# Minibinder design against a TonB C-terminal domain protein

The target was a TonB C-terminal domain-containing protein from Betaproteobacteria, and the sequence used may be just one domain of it. The binding site spanned several β-strands and nearby loops, mixing aromatic and aliphatic side chains with arginines. All structures and binding effects here were computed, not measured, and may be mistaken.

Target sequence: MLRAIGRQLDEEAAQRDATSTAEPPPNSLPLSLSTARRVRLWGRTDPNAELVAYAEAWARKIQLNTAVDTVRDIAARPHTPPMVTVSVRSDGSVESVTFVVSSGVPEVDEAIRRIVENQRPYPAFPPALARDVDVMEIRRTWYFDAAVRLH

Starting minibinder, 68 residues: PLPGEHLSDAEIDRLHAAYVRHRHRLHQLRKAGEGDNPEGRALQRAIAAIERILTAYGVPYDSEDPNQ

The predicted pose of the binder on its target:
Amino acid sequence: MLRAIGRQLDEEAAQRDATSTAEPPPNSLPLSLSTARRVRLWGRTDPNAELVAYAEAWARKIQLNTAVDTVRDIAARPHTPPMVTVSVRSDGSVESVTFVVSSGVPEVDEAIRRIVENQRPYPAFPPALARDVDVMEIRRTWYFDAAVRLH
Amino acid sequence: PLPGEHLSDAEIDRLHAAYVRHRHRLHQLRKAGEGDNPEGRALQRAIAAIERILTAYGVPYDSEDPNQ
């Protein structure tokens, strides 16, 4: 069910960008009351430029603000580059952190959770995006060497 | 793929995970000077096969080499 709803939300967001008209006054009942409108972003490419722009800024915040010592300590531990889905709500809060691929090292996975938690709050979605999307699932692979890089 | 055919979320998760694991293993072999041994060649083929599947189904992935 959520998968089909998520696909529908992706299509609706792209169509609304194309119209560029002002949104009508909000309905008395949001359409998302029974099901969050979710979109998924795997990596750095997607046809919806608003999704890509938010996710790039989100990832850039993490890349710029993670302490150098933290990056060095993680990089010094041999591990598999983890693939992580961070689900962000329209208000910028974090809904969940899910490891699609664990690093194989519990201390690395926990450090990543702390990196995400310590940089809260994240920016709220821009109003145009927030009208169509309640949760953005941002999936990136995390690489640690001289810097943290999200791909 | 046939019109309207798509991958399930679980299938996509498995392909993304395999892609990351194979690229990481191939990177390790290349650092050891063994990237062209039989395992390295098999990994290169597996990586290319995953890319073809993801592309055919319109599923995004990042092909940029993160280890440059």

The binder's first helix ran from target Arg40 and Trp42, past Met83 and Arg139, to the loop holding His79, Thr80 and Pro81. Its C-terminal loop reached target Trp42, Arg44, Tyr143, Arg149 and His151. In each round, a script substituted binder residues in the best design so far, the incumbent.

## Round 1: H16Q

Binder His16, in the first helix, packed against target Trp42 and Met83 and hydrogen-bonded to Arg139. Replacing it with glutamine was predicted to be deleterious.

Gln16 kept those contacts, but the binder shifted. Its Asp13 and Tyr19 picked up target Arg40 and Trp42 respectively, while Asp9, Ile12 and Val20 lost their partners. That rearrangement may have cost more than it returned.

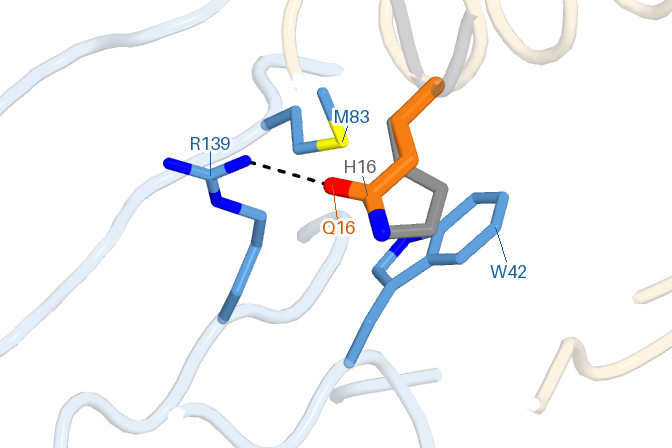
H16Q near target Trp42, Met83 and Arg139, with the old binder laid onto the new pose, the old side chain gray, the new one orange and target residues blue. Here and below, any dashes link polar atoms that lie close in one sampled model; the text follows the consensus of the predictions, so the two can differ.

## Round 2: D9E/D13Y/R21K/P60W

In the binder's first helix, Asp9 formed a salt bridge with target Arg40, Asp13 paired with Arg139 and touched Val100, and Arg21 lay against Val101. Binder Pro60, in the loop, rested on target Trp42. Predicted affinity was far lower.

The variant could not be placed reliably. Lost charge or added bulk could have been responsible, but the substitutions could not be separated.

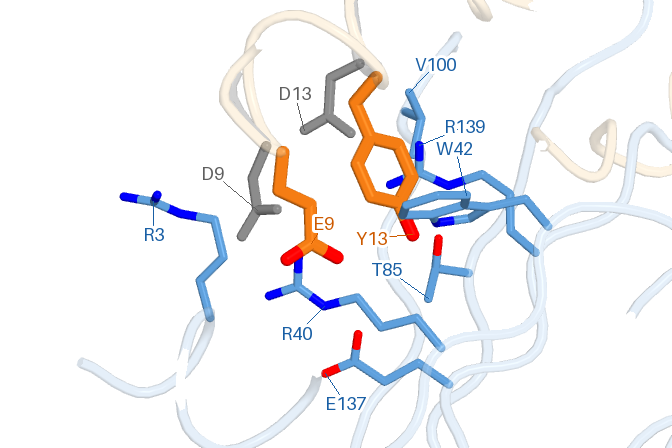
D13Y and D9E laid onto the earlier pose, near target Arg40, Trp42, Val100 and Arg139.

## Round 3: D9E/P60A

This pair lengthened the binder acid facing target Arg40 and replaced the proline on target Trp42 with alanine. It was predicted to be strongly deleterious.

No dependable binding geometry emerged. Since glutamate kept the charge, its longer reach or the loss of proline's rigid ring may have mattered.

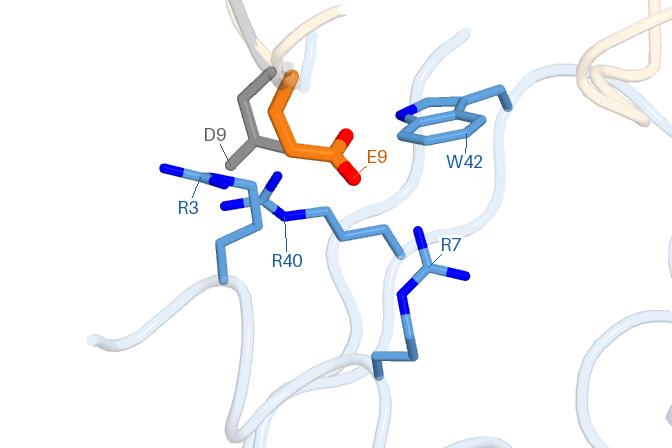
D9E laid onto the earlier pose, near target Arg3, Arg7, Arg40 and Trp42.

## Round 4: H6W/I12L

Binder His6, in the N-terminal loop, had no lasting target contact, while helical Ile12 packed against target Trp42. The variant's predicted affinity was much lower.

Its position on the target was uncertain. Leucine branches differently from isoleucine and might have fitted the indole poorly, though the added tryptophan was also a suspect.

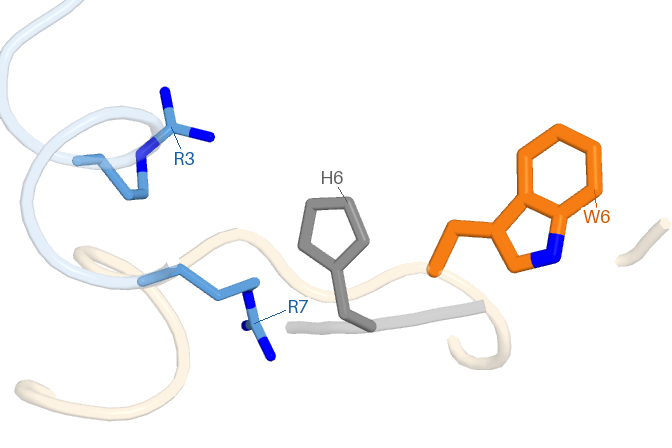
H6W laid onto the earlier pose, near target Arg3 and Arg7.

## Round 5: D9M/Y61F/D62R/E64R

Binder Asp9 paired with target Arg40. In the binder's loop, Tyr61 grazed target Trp42, Asp62 packed against and hydrogen-bonded to His151, and Glu64 paired with Arg44. The combination was predicted to be highly deleterious.

No trustworthy complex was obtained. Removing acids and adding arginines plausibly turned attraction into repulsion at this arginine-rich site.

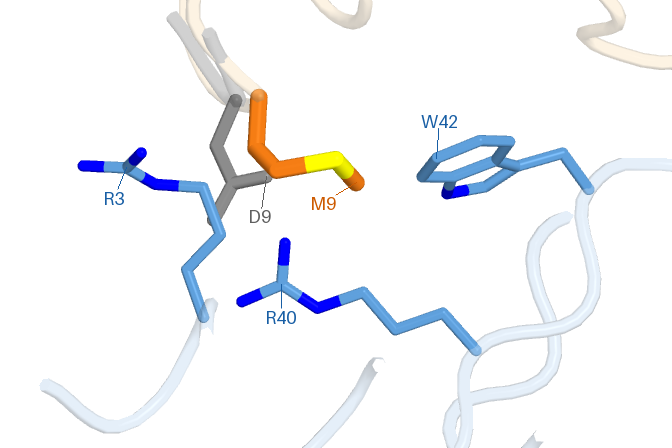
D9M laid onto the earlier pose, near target Arg3, Arg40 and Trp42.

## Round 6: H16I/V20Q/V59I/N67V

On the binder's helix, His16 contacted target Trp42, Met83 and Arg139, and Val20 touched Thr141. In its loop, Val59 met target Trp42 and Asn67 brushed Tyr143. Predicted affinity fell sharply.

The binding mode was unresolved. Isoleucine's side chain cannot hydrogen-bond to target Arg139, and glutamine made a small nonpolar contact polar, so either may have contributed.

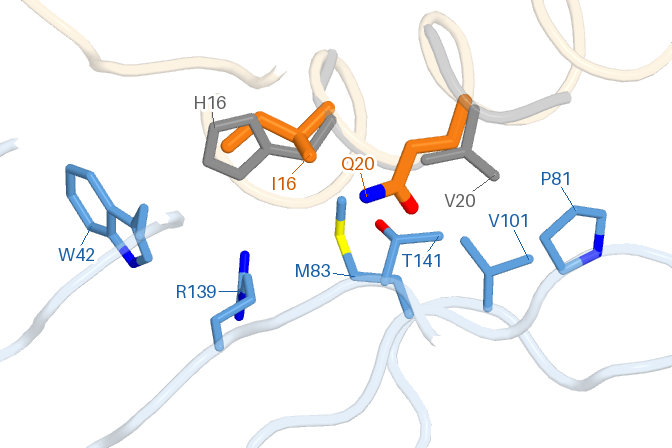
H16I and V20Q laid onto the earlier pose, near target Trp42, Met83, Arg139 and Thr141.

## Round 7: H24L

Binder His24, further along the first helix, hydrogen-bonded to the backbone of target His79 and packed against Thr80 and Pro81. Leucine here was predicted to be severely deleterious.

This substitution alone left the binder without a credible placement. Leucine offers neither a flat ring nor a side-chain hydrogen bond, suggesting that the target loop needed more than hydrophobic bulk.

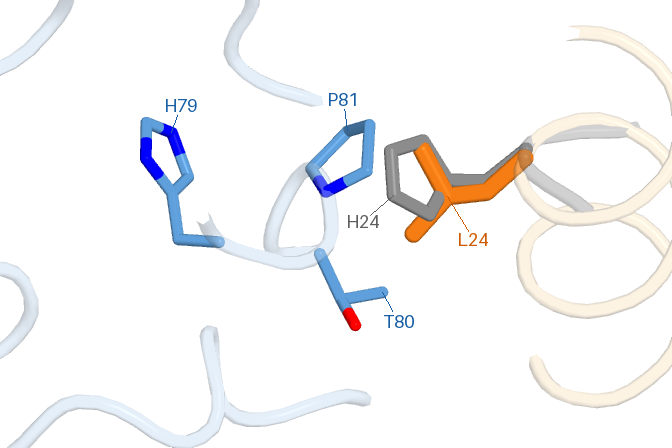
H24L laid onto the earlier pose, near target His79, Thr80 and Pro81.

## Round 8: E64P/P66E

In the binder's C-terminal loop, Glu64 paired with target Arg44, while Pro66 lay against Tyr143 and His151 and hydrogen-bonded through its backbone to Arg149. Exchanging the two gave far lower predicted affinity.

The complex could not be modelled with confidence. Moving the proline probably reshaped the loop, besides displacing the acid from its partner.

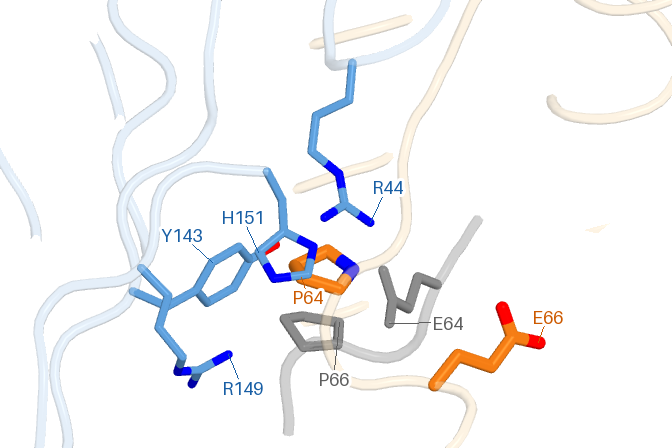
P66E and E64P laid onto the earlier pose, near target Arg44, Tyr143, Arg149 and His151.

## Round 9: N37S/E51Q

Neither binder Asn37, in a loop, nor Glu51, in the second helix, touched the target consistently. The pair was predicted to be beneficial, and the variant became the incumbent.

The binder shifted, but both new residues stayed off the interface. The contacts did not explain the gain.

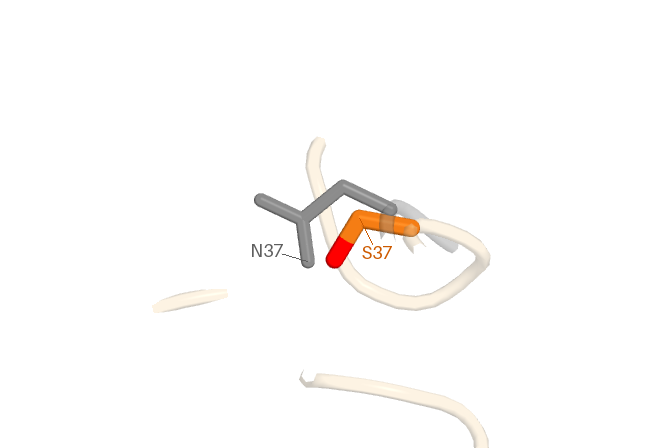
N37S, with no target residue near enough to be drawn.

## Round 10: D9W/H24Q/P66T/N67K

In the incumbent, helical Asp9 paired with target Arg40, and His24 rested on Thr80 and Pro81. Binder Pro66 contacted target Tyr143, Arg149 and His151, while its neighbour Asn67 had no persistent partner. Predicted affinity was much lower.

No reliable arrangement was found. Widely separated contact residues changed together, so the cause could not be localized.

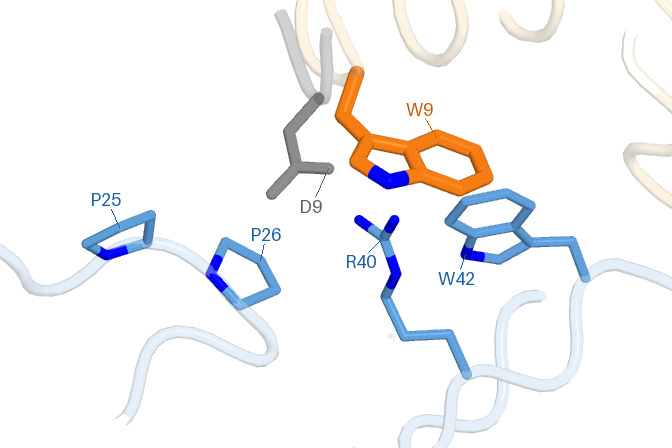
D9W laid onto the earlier pose, near target Pro25, Pro26, Arg40 and Trp42.

## Round 11: N67Y

Asn67, near the binder's C terminus, made no stable contact with the target. Tyrosine gave higher predicted affinity and was carried forward.

Tyr67 packed against target Tyr143. The binder shifted, its His24 leaving target Thr80 and its Val59 leaving Trp42. The broad contact available between aromatic rings probably outweighed those losses.

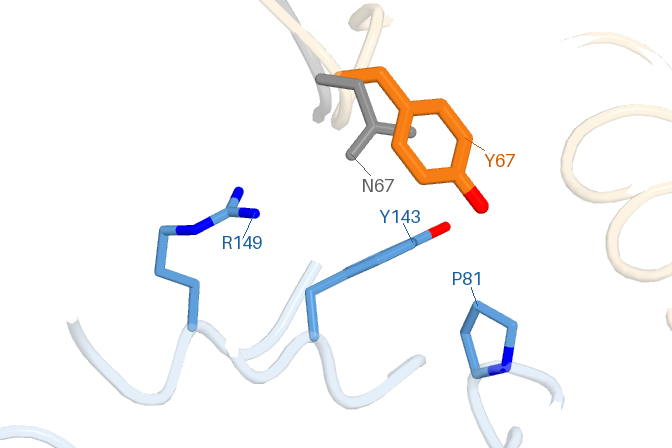
N67Y near target Pro81, Tyr143 and Arg149.

## Round 12: L2A/D13S/H16Q/G58D

Binder loop residues Leu2 and Gly58 had no regular target partners. On the helix, Asp13 contacted target Val100 and paired with Arg139, while His16 met Trp42, Met83 and Arg139. The set was predicted to be beneficial and became the incumbent.

Ser13 hydrogen-bonded to target Arg139. Gln16 kept Met83 and Arg139 and now hydrogen-bonded to the backbone of Trp42. Binder Asp9 gained packing on target Trp42, His24 regained Thr80, and Pro66 lost His151. Ala2 and Asp58 stayed off the interface.

H16Q alone had been predicted to be deleterious in round 1, so its effect apparently depended on context. The smaller serine may have let glutamine settle against the strand, but no substitution could be credited individually.

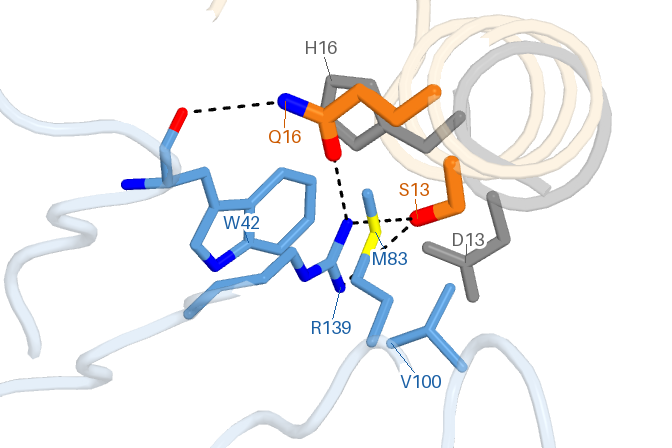
H16Q and D13S near target Trp42, Met83, Val100 and Arg139.

## Round 13: E5N

Glu5, in the binder's N-terminal loop, had no sustained target contact. Asparagine was predicted to be neutral and was not kept.

Asn5 also found no partner, suggesting that this charge contributed little.

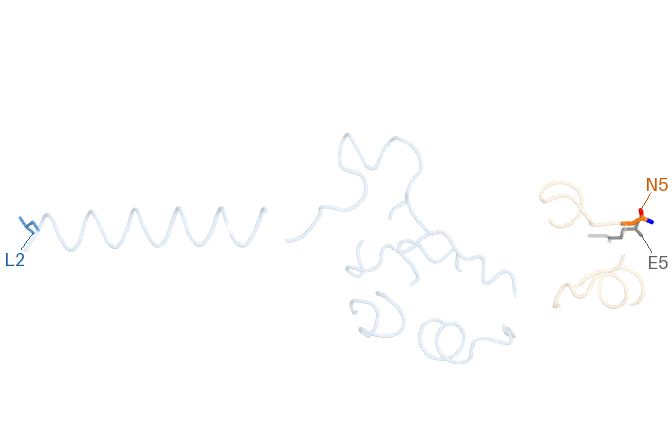
E5N near target Leu2.

## Round 14: H6R

Neighbouring binder His6 likewise lacked a lasting partner. With arginine, predicted affinity was essentially unchanged, and the incumbent stayed.

Arg6 came close to the like charge of target Arg40. The flexible side chain and loop may have softened any repulsion.

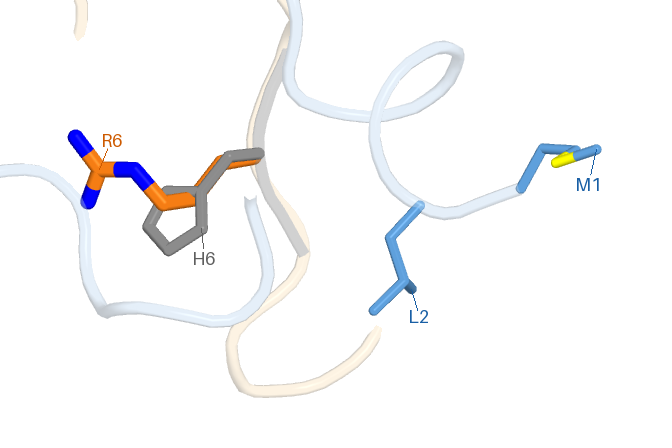
H6R near target Met1 and Leu2.

## Round 15: R21K

Arg21, on the binder's first helix, lay against target Val101. Lysine was predicted to be neutral, leaving the incumbent in place.

Lys21 made the same contact, probably because both residues have a long aliphatic stem. This also made R21K a less likely culprit in round 2.

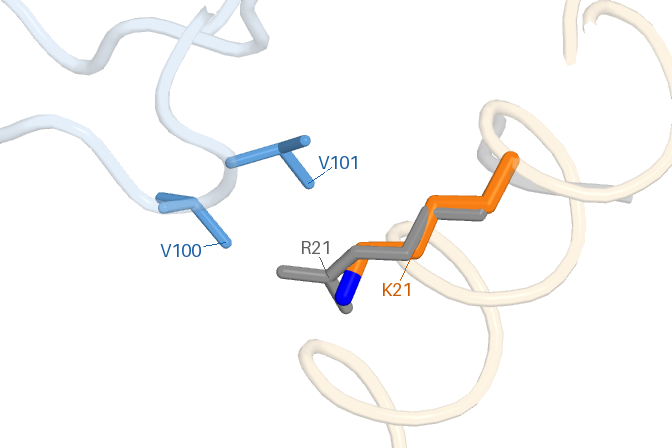
R21K near target Val100 and Val101.

## Round 16: P1Q/P66L

The binder's N-terminal Pro1 had no consistent contact, whereas Pro66 touched target Tyr143 and hydrogen-bonded through its backbone to Arg149. Predicted affinity was lower.

Leu66 kept those contacts and added target His151, and binder Tyr67 reached Pro81. However, the binder shifted and its Asp62 lost the hydrogen bond to His151. Proline may have held the loop in shape, though an effect of P1Q was not excluded.

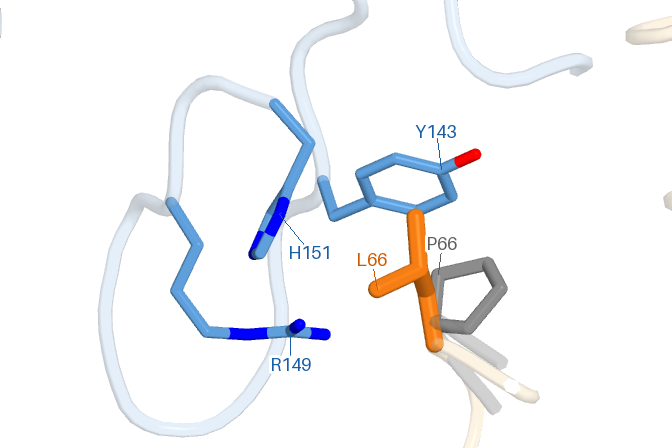
P66L near target Tyr143, Arg149 and His151.

## Round 17: R21Q/D62F

Binder Arg21 rested on target Val101, and loop residue Asp62 packed against and hydrogen-bonded to target His151. This pair was predicted to be deleterious.

Gln21 only skimmed target Thr80 and Val101. Phe62 packed against target Met83 and His151 without the hydrogen bond, and binder His24 left Thr80 as the complex shifted. The new hydrophobic contact apparently did not make up for these losses.

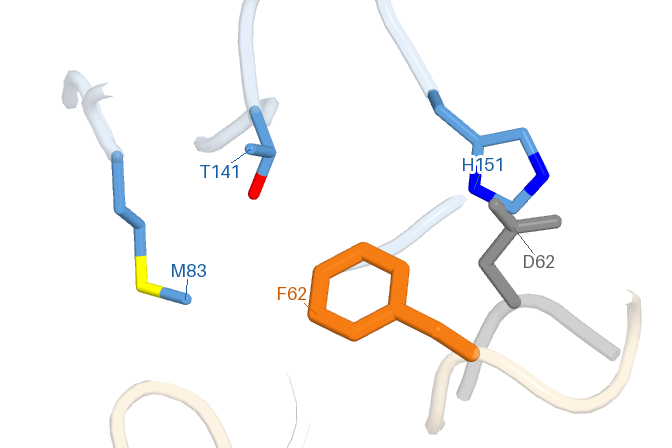
D62F near target Met83, Thr141 and His151, with the old binder laid onto the new pose.

## Round 18: H6W/D9L

Binder His6 had no steady partner, while Asp9 paired with target Arg40 and packed against Trp42. The variant was predicted to be strongly deleterious.

It had no dependable position on the target. Losing the salt bridge was a plausible cause, but H6W, also present in round 4, could have contributed.

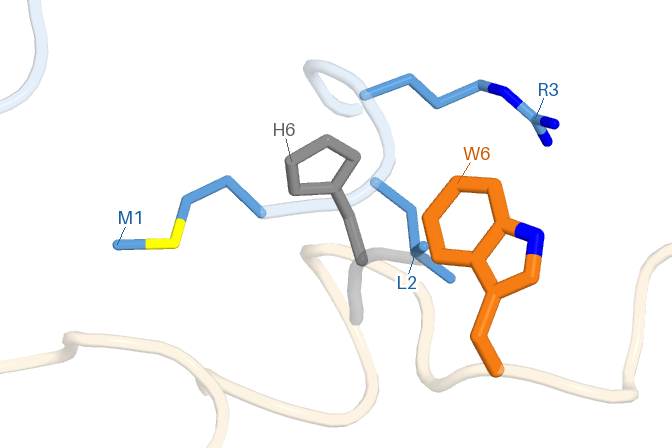
H6W laid onto the earlier pose, near target Met1, Leu2 and Arg3.

## Final design

The best design came from round 12 and carried L2A/D13S/H16Q/N37S/E51Q/G58D/N67Y. Its interface was modelled with confidence, and its predicted affinity was far higher than that of the starting binder.

Final sequence: PAPGEHLSDAEISRLQAAYVRHRHRLHQLRKAGEGDSPEGRALQRAIAAIQRILTAYDVPYDSEDPYQ

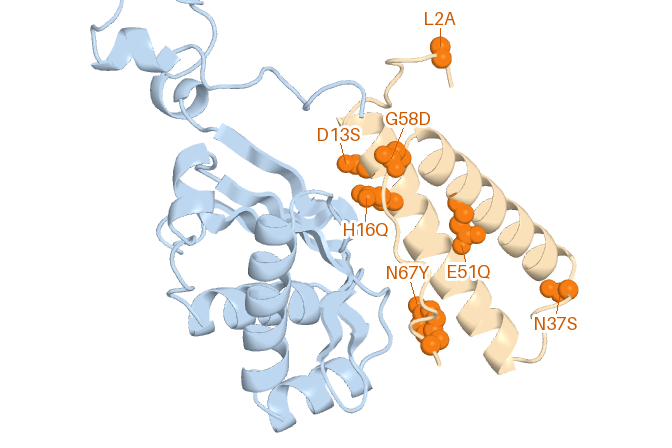
The final complex, with the target pale blue, the binder pale orange and side chains differing from the start as orange spheres.

## What the predictions favored

Along the binder's first helix, the predictions favored aspartate at 9 for target Arg40, and Ile12 against Trp42. Serine at 13 and glutamine at 16, accepted together, hydrogen-bonded to target Arg139, with the glutamine also reaching the Trp42 backbone. Binder Val20 supplied a small nonpolar contact with target Met83 and Thr141, and either arginine or lysine at 21 covered Val101. Position 24 favored histidine, which could pack against the target loop while hydrogen-bonding to the His79 backbone.

In the binder's C-terminal loop, the predictions favored aspartate at 62 for target His151, proline at 66 beside Tyr143 and Arg149, and tyrosine at 67 against Tyr143.

The clearest thing to avoid was leucine at 24. Every variant replacing binder Asp9, Asp62 or Pro66, or introducing Trp6, also had lower predicted affinity, although each carried other substitutions. Overall, the predictions favored adding packing where a residue had no partner, and disfavored trading hydrogen-bonding or acidic contacts for hydrophobic bulk or positive charge.